Target, a bacterial biotin carboxyl carrier protein of acetyl-CoA carboxylase: MGQTAAGAAPPDTTGVSAPGGPAPMQQAAGTNGGFDVLAPMVGTFYAAPSPGAPPFVAVGQRVAEGDVLCILEAMKLMNEVASEVSGVIRAVLVTDGSAVEYGQPLFVIDLNSA

Starting minibinder, 80 residues: SSSSSAELRRAYKELTKAQKEKQKYFEKLYNEYLRLKREGGDGDEELDRLEEELRRLYKEMNESFKEIRKIYVRIIRLRD

Co-folded model of the target and the binder:
């Protein structure tokens, strides 16, 4: 839309969100109200407490510090990942049943969701 | 106070560095576990011990990660 005559480098280039970087620990705390919840360990991501159950959270849902967001399973251990902050779920970055790596972002929480 | 902010950042860096070293060690052991399992070592005593060690490390690292994240959240809150 509006590509004619706008030859200047646009500011909103959705570039290249680098997919699958080896160490996605570039979380800048408190920027733009987005807070990344990171995978504490490698494992399999589960969005619900059991098969067929409703997900712990959905996009747009308000969460409090301590609310369970997902389960990571590895080595026959089921580890609940809880929100570290209060806010509103902006995004769920991983598909149910997918493998995740140490430090991989799982959720984005909006801190300034007033 | 401000002096506690500098201490929190120092602790965060030290604990994060230690956590990364633990993660590298865990991944090395986990890859070895997977390799041995593929070679048909199911039921092997050595494989069972390695699995138990991996589970112990997994729990320890999960708990230390939580502590690191608590420090991180405190650092964010002090920036305001």
């Amino acid at each position: 839309m509006g590509q004619t005559a706008a030859g200047a480098a646009p500011p909103d280039t959705t570039g290249v969100s680098a997919p699958g970087g080896p160490a996605p620990m570039q979380q800048a705390a408190g920027t733009n109200g987005g807070f990344d919840v990171l995978a504490p360990m490698v494992g399999t991501f589960y969005a619900a407490p059991s098969p067929g159950a409703p997900p712990f959270v959905a996009v747009g849902q308000r969460v409090a510090e301590g609310d369970v967001l997902c389960i990571l399973e590895a080595m026959k251990l089921m580890n609940e990942v809880a929100s570290e902050v209060s806010g509103v779920i902006r995004a769920v970055l991983v598909t149910d049943g997918s493998a995740v790596e140490y430090g991989q972002p799982l959720f984005v929480i909006d801190l300034n969701s007033a | 106070s401000s002096s506690s902010s500098a201490e929190l950042r120092r602790a965060y860096k030290e604990l994060t560095k230690a956590q990364k070293e633990k993660q590298k060690y865990f991944e090395k052991l986990y890859n070895e576990y997977l390799r041995l399992k593929r070679e048909g070592g199911d039921g092997d005593e050595e494989l069972d011990r390695l699995e138990e060690e991996l589970r112990r490390l997994y729990k320890e690292m999960n708990e230390s990660f939580k502590e690191i994240r608590k420090i991180y959240v405190r650092i964010i809150r002090l920036r305001d």

The site ran across the target's strands and loops, from M41, M75 and L77 at one end, past P40 and Y102, to F35, L38 and E84 at the other. Helix 2 of the starting binder lay along this whole stretch, while helix 1 met target Y102, M41 and M75. All structures and effects on binding here are computed, so they are plausible guesses and not measurements. Each design was made from the best one so far, called the parent.

The R69Q variant of the binder was predicted to lose a great deal of affinity. In the parent, R69 on helix 2 formed a salt bridge with target E84, hydrogen-bonded to the backbone of target D36 and lay against target L38. The shorter, neutral glutamine only touched E84, suggesting that this spot needed arginine's charge, its reach or both.

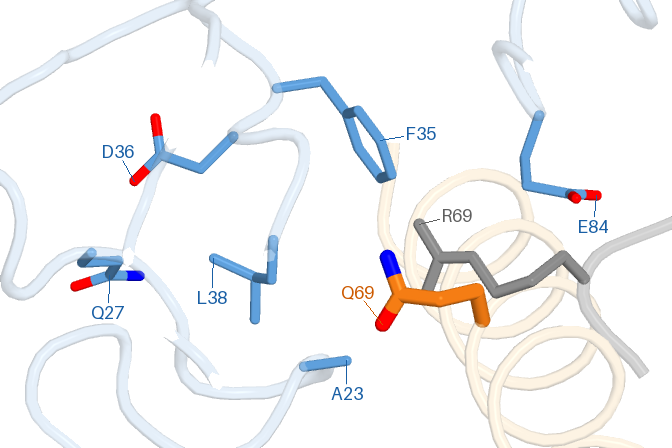
R69Q near target F35, D36, L38 and E84, with the old side chain in gray, the new one in orange and target residues in blue. In every panel, a dashed line is a polar contact in that particular model; the text goes by what most predictions agree on, which may be fewer bonds.

F26L, E51Q and K59L: predicted binding deteriorated versus the parent. On helix 1, leucine lost the contact F26 had made with target M41. On helix 2, Q51 gave up a marginal touch on target M75, and L59 no longer rested on target L77. Binder Y58 picked up M75, but this apparently did not offset the losses, which could not be ranked individually.

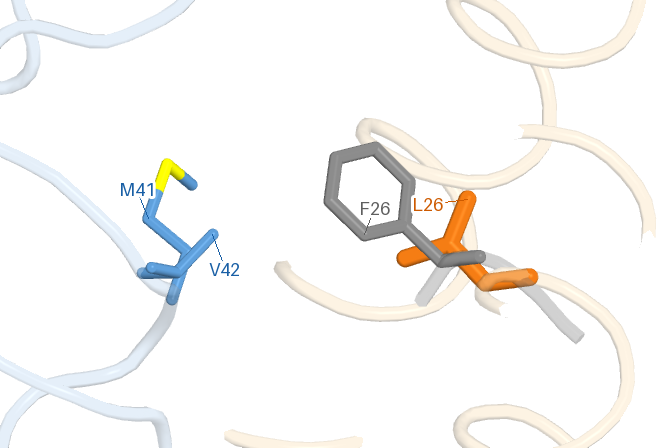
F26L beside target M41 and V42.

R55W, Y58H and R69F likely made a much looser binder than the parent, going by the prediction. On helix 2, R55 had hydrogen-bonded to the backbone of target M75, and Y58 had sat among target M41, A74 and L77 while bonding to target N79. The variant could not be placed reliably, so its contacts were unknown, although phenylalanine could not have replaced the salt bridge of R69.

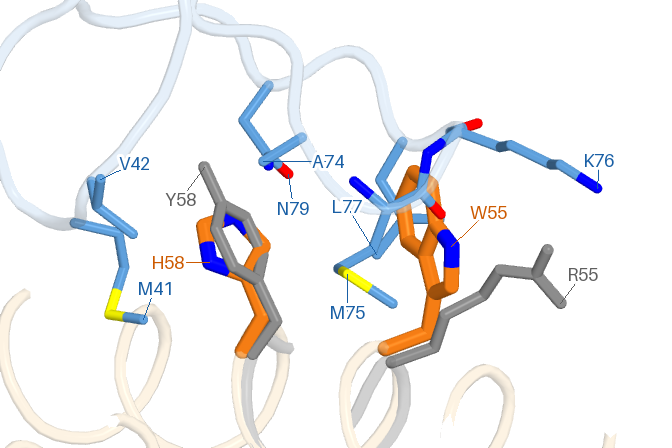
Y58H and R55W, overlaid on the parent's pose, near target M41, M75, L77 and N79.

The R69K variant suffered a large loss of predicted affinity. It had no dependable pose, even though lysine kept the positive charge. Together with R69Q, this suggested that the site favored arginine's guanidinium group, which could engage target E84 and the target D36 backbone at once.

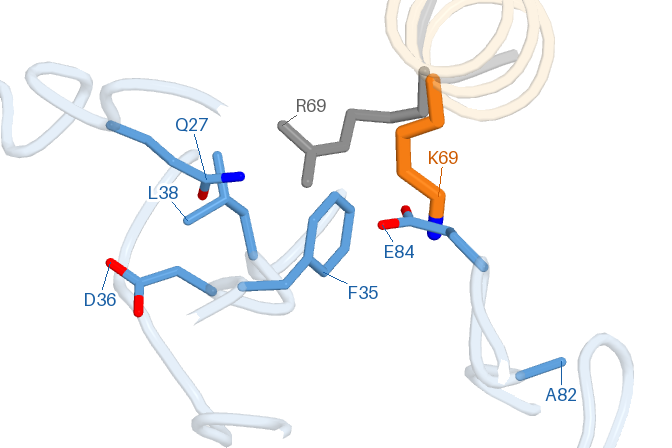
R69K, overlaid on the parent's pose, near target D36, L38 and E84.

R55L, N62L and Y72L: modelled binding held steady versus the parent. Among these helix 2 swaps, L55 still touched target M75 and L77, shedding both the backbone hydrogen bond and a like charge near target K76. L62 settled against target P40, M41 and N79, where asparagine had made little contact, while L72 only grazed target F35, on which tyrosine had rested. Gains and losses may have cancelled, and the swaps were not kept.

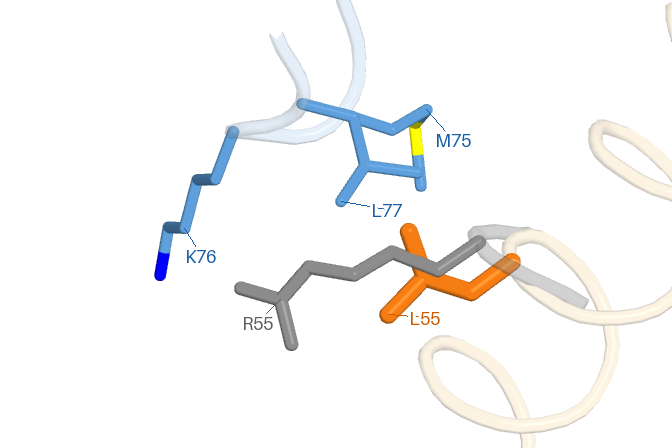
R55L beside target M75, K76 and L77.

E51R was expected to make the binder looser than the parent. E51 on helix 2 had only brushed target M75, and arginine found no lasting partner, while binder F26 gained contact with M75. These small changes did not explain the decline.

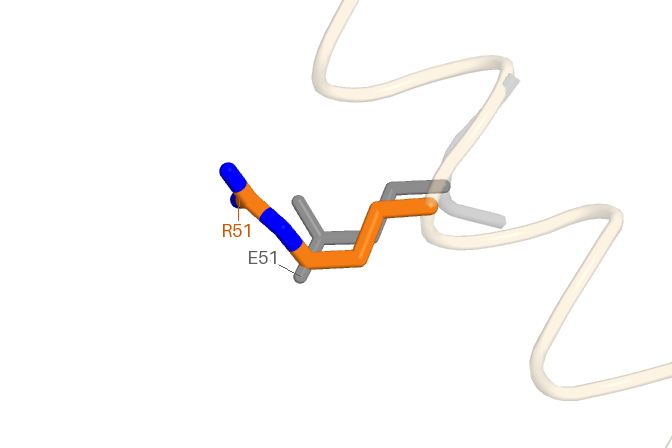
E51R, with the parent overlaid on the new pose and no target residue near enough to draw.

The M61L variant gained predicted affinity and became the parent. Both side chains at this helix 2 position lay against target M41, but binder Q23 now also reached M41 and hydrogen-bonded to the backbone of target P40. The branched, less flexible leucine may have helped seat both helices around the target's methionine.

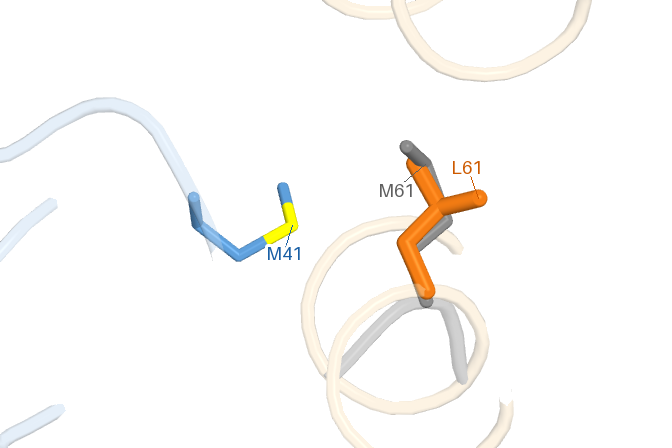
M61L beside target M41.

Y33Q: computed binding weakened versus the parent. Y33 on helix 1 had skimmed target M75, whereas glutamine made no stable contact, and binder K59 came away from target L77. The aromatic ring may have supported this end of the interface more than its light touch implied.

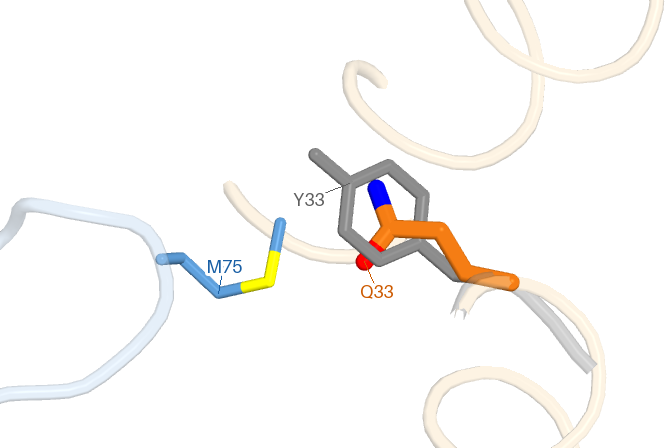
Y33Q near target M75, with the parent overlaid on the new pose.

Q23V with E27L was predicted to make a tighter binder than the parent, and both swaps were carried forward. On helix 1, V23 lost the hydrogen bond to target P40 but stayed against target M41 and Y102. L27 reached target V42, whereas glutamate had hardly touched target Y102. Binder Y58 also gained a hydrogen bond to the V42 backbone, and binder N62 met M41. A more hydrophobic face probably suited this nonpolar loop, though neither swap was tested alone.

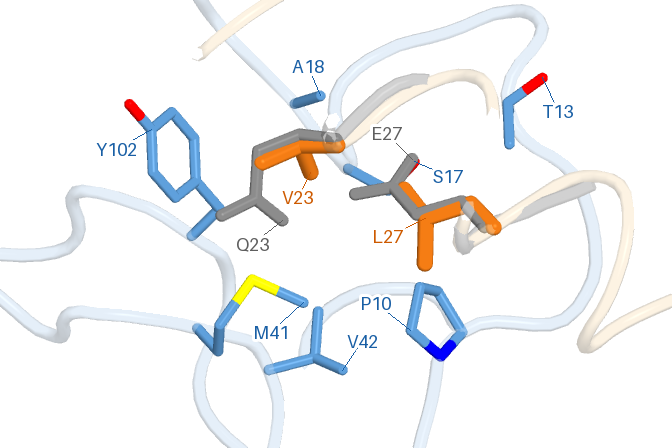
Q23V and E27L near target M41, V42 and Y102, with the parent overlaid on the new pose.

The K20R variant kept about the same predicted affinity and was not adopted. This helix 1 position traded a faint contact with target Y102 for one with target G20. The charge was unchanged, and the new contact seemed to add little.

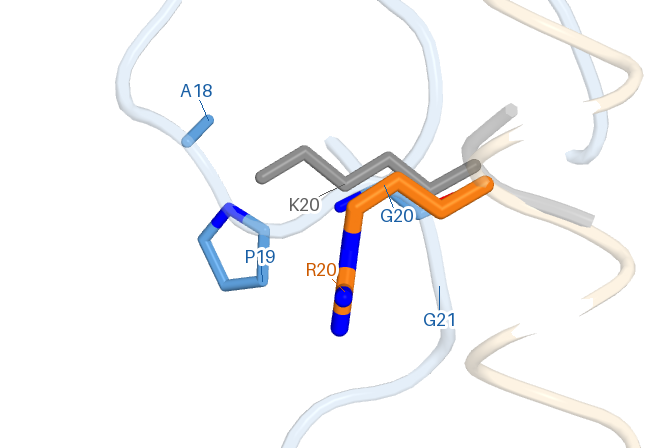
K20R near target A18, P19, G20 and G21.

F26I, N31K and I75F: predicted binding deteriorated sharply versus the parent. On helix 1, I26 kept target M41 and added target M75, while position 31 remained without a partner. F75 on helix 2 newly reached target M25, and binder Y12 and L27 gained target P24 and M41, respectively. However, binder Y58 lost its bond to target V42 and binder N62 left M41. The added packing may have come at the expense of the central fit, with no single swap clearly responsible.

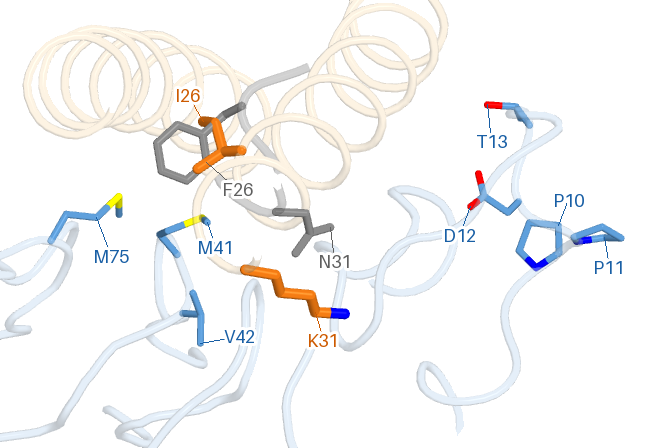
F26I and N31K with target P10 to T13, M41, V42 and M75.

N31E left the modelled binder neither tighter nor looser than the parent, and was not kept. Neither side chain made a stable target contact from this helix 1 position, which probably explained the tolerance.

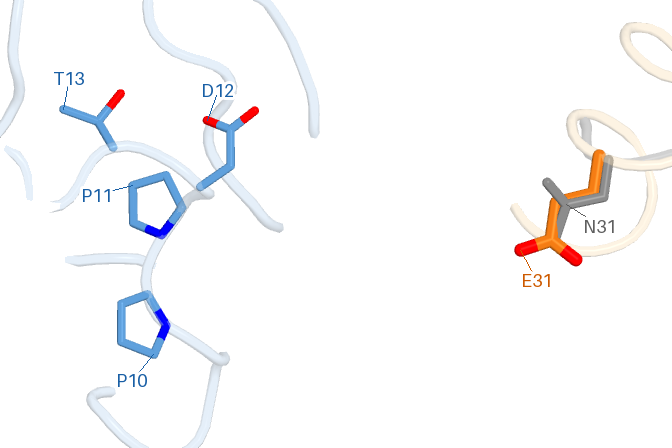
N31E near target P10, P11, D12 and T13.

The variant carrying F26Y, F65Y and Y72D was predicted to lose much of its affinity. Y26 still met target M41, but on helix 2, Y65 held target P40 and Y102 while losing target L38 and A39. D72 scarcely reached target F35, and binder N62 slipped off M41. Adding hydroxyls and a charge against largely nonpolar surfaces was a plausible cause, although the individual costs were unknown.

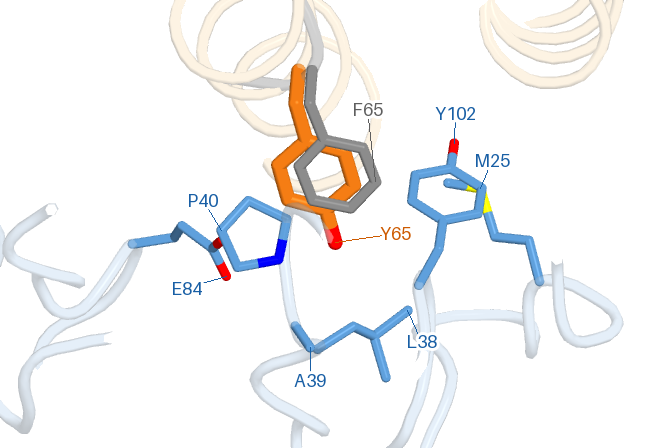
F65Y among target L38, A39, P40 and Y102.

R9E: computed binding held level with the parent, which stayed in place. Neither residue had a consistent target partner from this early part of helix 1. The pose shifted, but reversing the charge brought no evident benefit or penalty.

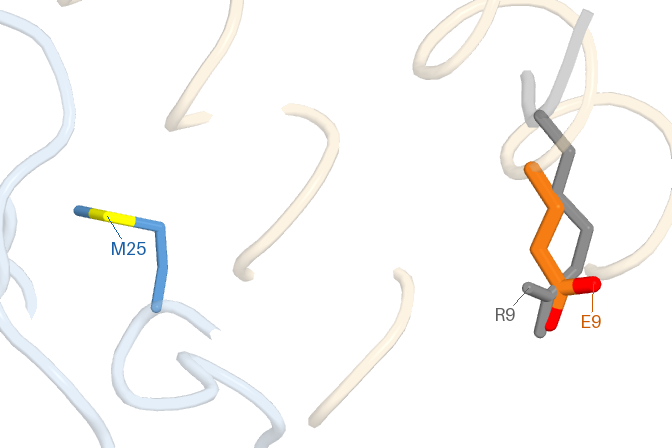
R9E near target M25.

F26M was expected to give a looser binder than the parent. Methionine kept target M41 and added target M75, yet binder R55 and Y58 lost their hydrogen bonds to the target backbone, and binder K59 left target L77. A new bond from binder N62 to target N79 apparently did not compensate. The rigid phenyl ring may have held its neighbors in register, consistent with the decline of every design that replaced it.

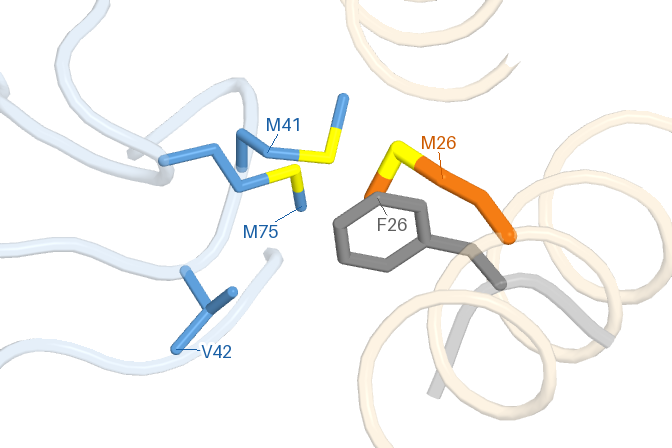
F26M beside target M41, V42 and M75.

The variant with G40Y, N62V and Y72L gained predicted affinity and became the parent. Binder Y40 on helix 1, like the glycine before it, had no stable target contact. V62 covered target P40 and M41 as asparagine had, but with a nonpolar side chain. L72 exchanged tyrosine's packing on target F35 for a light touch on target A28 and F35. Valine's better match to the loop was one possible explanation, but no design isolated it.

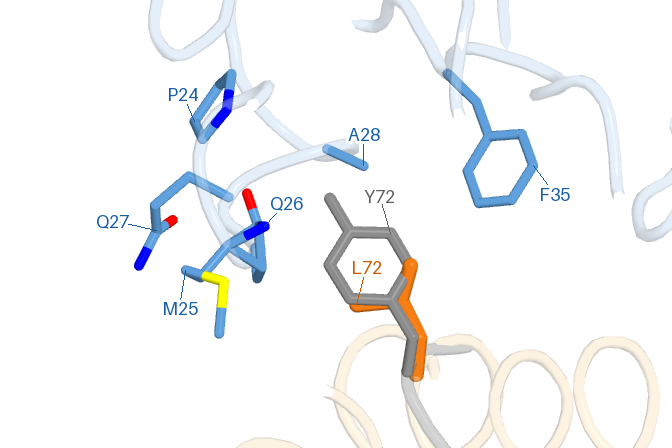
Y72L near target M25, A28 and F35.

L54R: predicted binding fell far below that of the parent. L54 on helix 2 had rested against target M75, and the arginine variant gave no trustworthy pose. A long, charged side chain was probably a poor replacement at this hydrophobic contact.

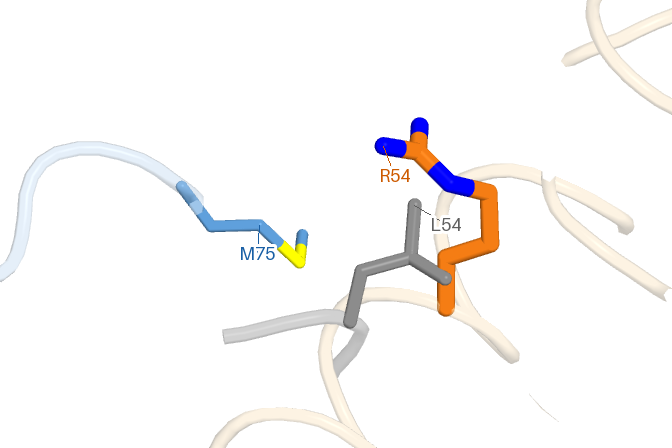
L54R beside target M75.

The best design overall carried Q23V, E27L, G40Y, M61L, N62V and Y72L. It was predicted to bind far better than the starting binder, with a confidently modelled interface.

Final sequence: SSSSSAELRRAYKELTKAQKEKVKYFLKLYNEYLRLKREYGDGDEELDRLEEELRRLYKELVESFKEIRKILVRIIRLRD

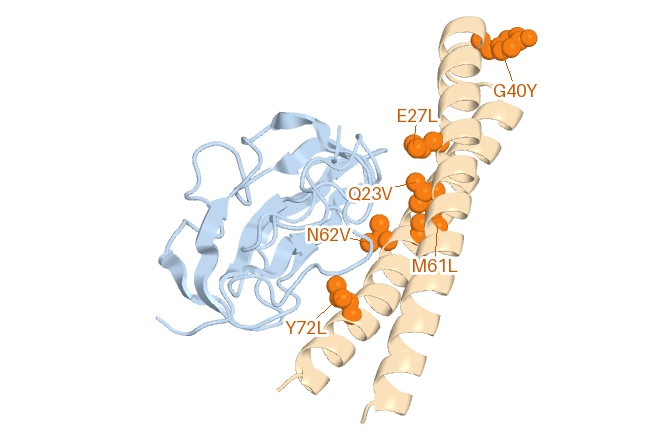
The final complex, with the target in pale blue, the binder in pale orange and side chains that differ from the start as orange spheres.

The predictions favored a hydrophobic binder face around the target's P40, M41 and V42 loop, built from aliphatic residues at 23, 27, 61 and 62 and phenylalanines at 26 and 65. Binder Y30 and L54 covered target M75, while binder V73 and I76 covered target F35. Polar groups fitted where they had specific partners: binder Y58 bonded to the target V42 backbone, and binder R69 to target E84 and the D36 backbone. Single swaps gave the clearest support for arginine at 69, leucine at 54 and 61, phenylalanine at 26, and the peripheral Y33 and E51, while those tried at 9, 20 and 31 made little difference. The predictions argued against replacing R69 even with lysine, putting arginine at 54 or exchanging the F26 ring, and less certainly against adding a hydroxyl at 65 or a negative charge at 72.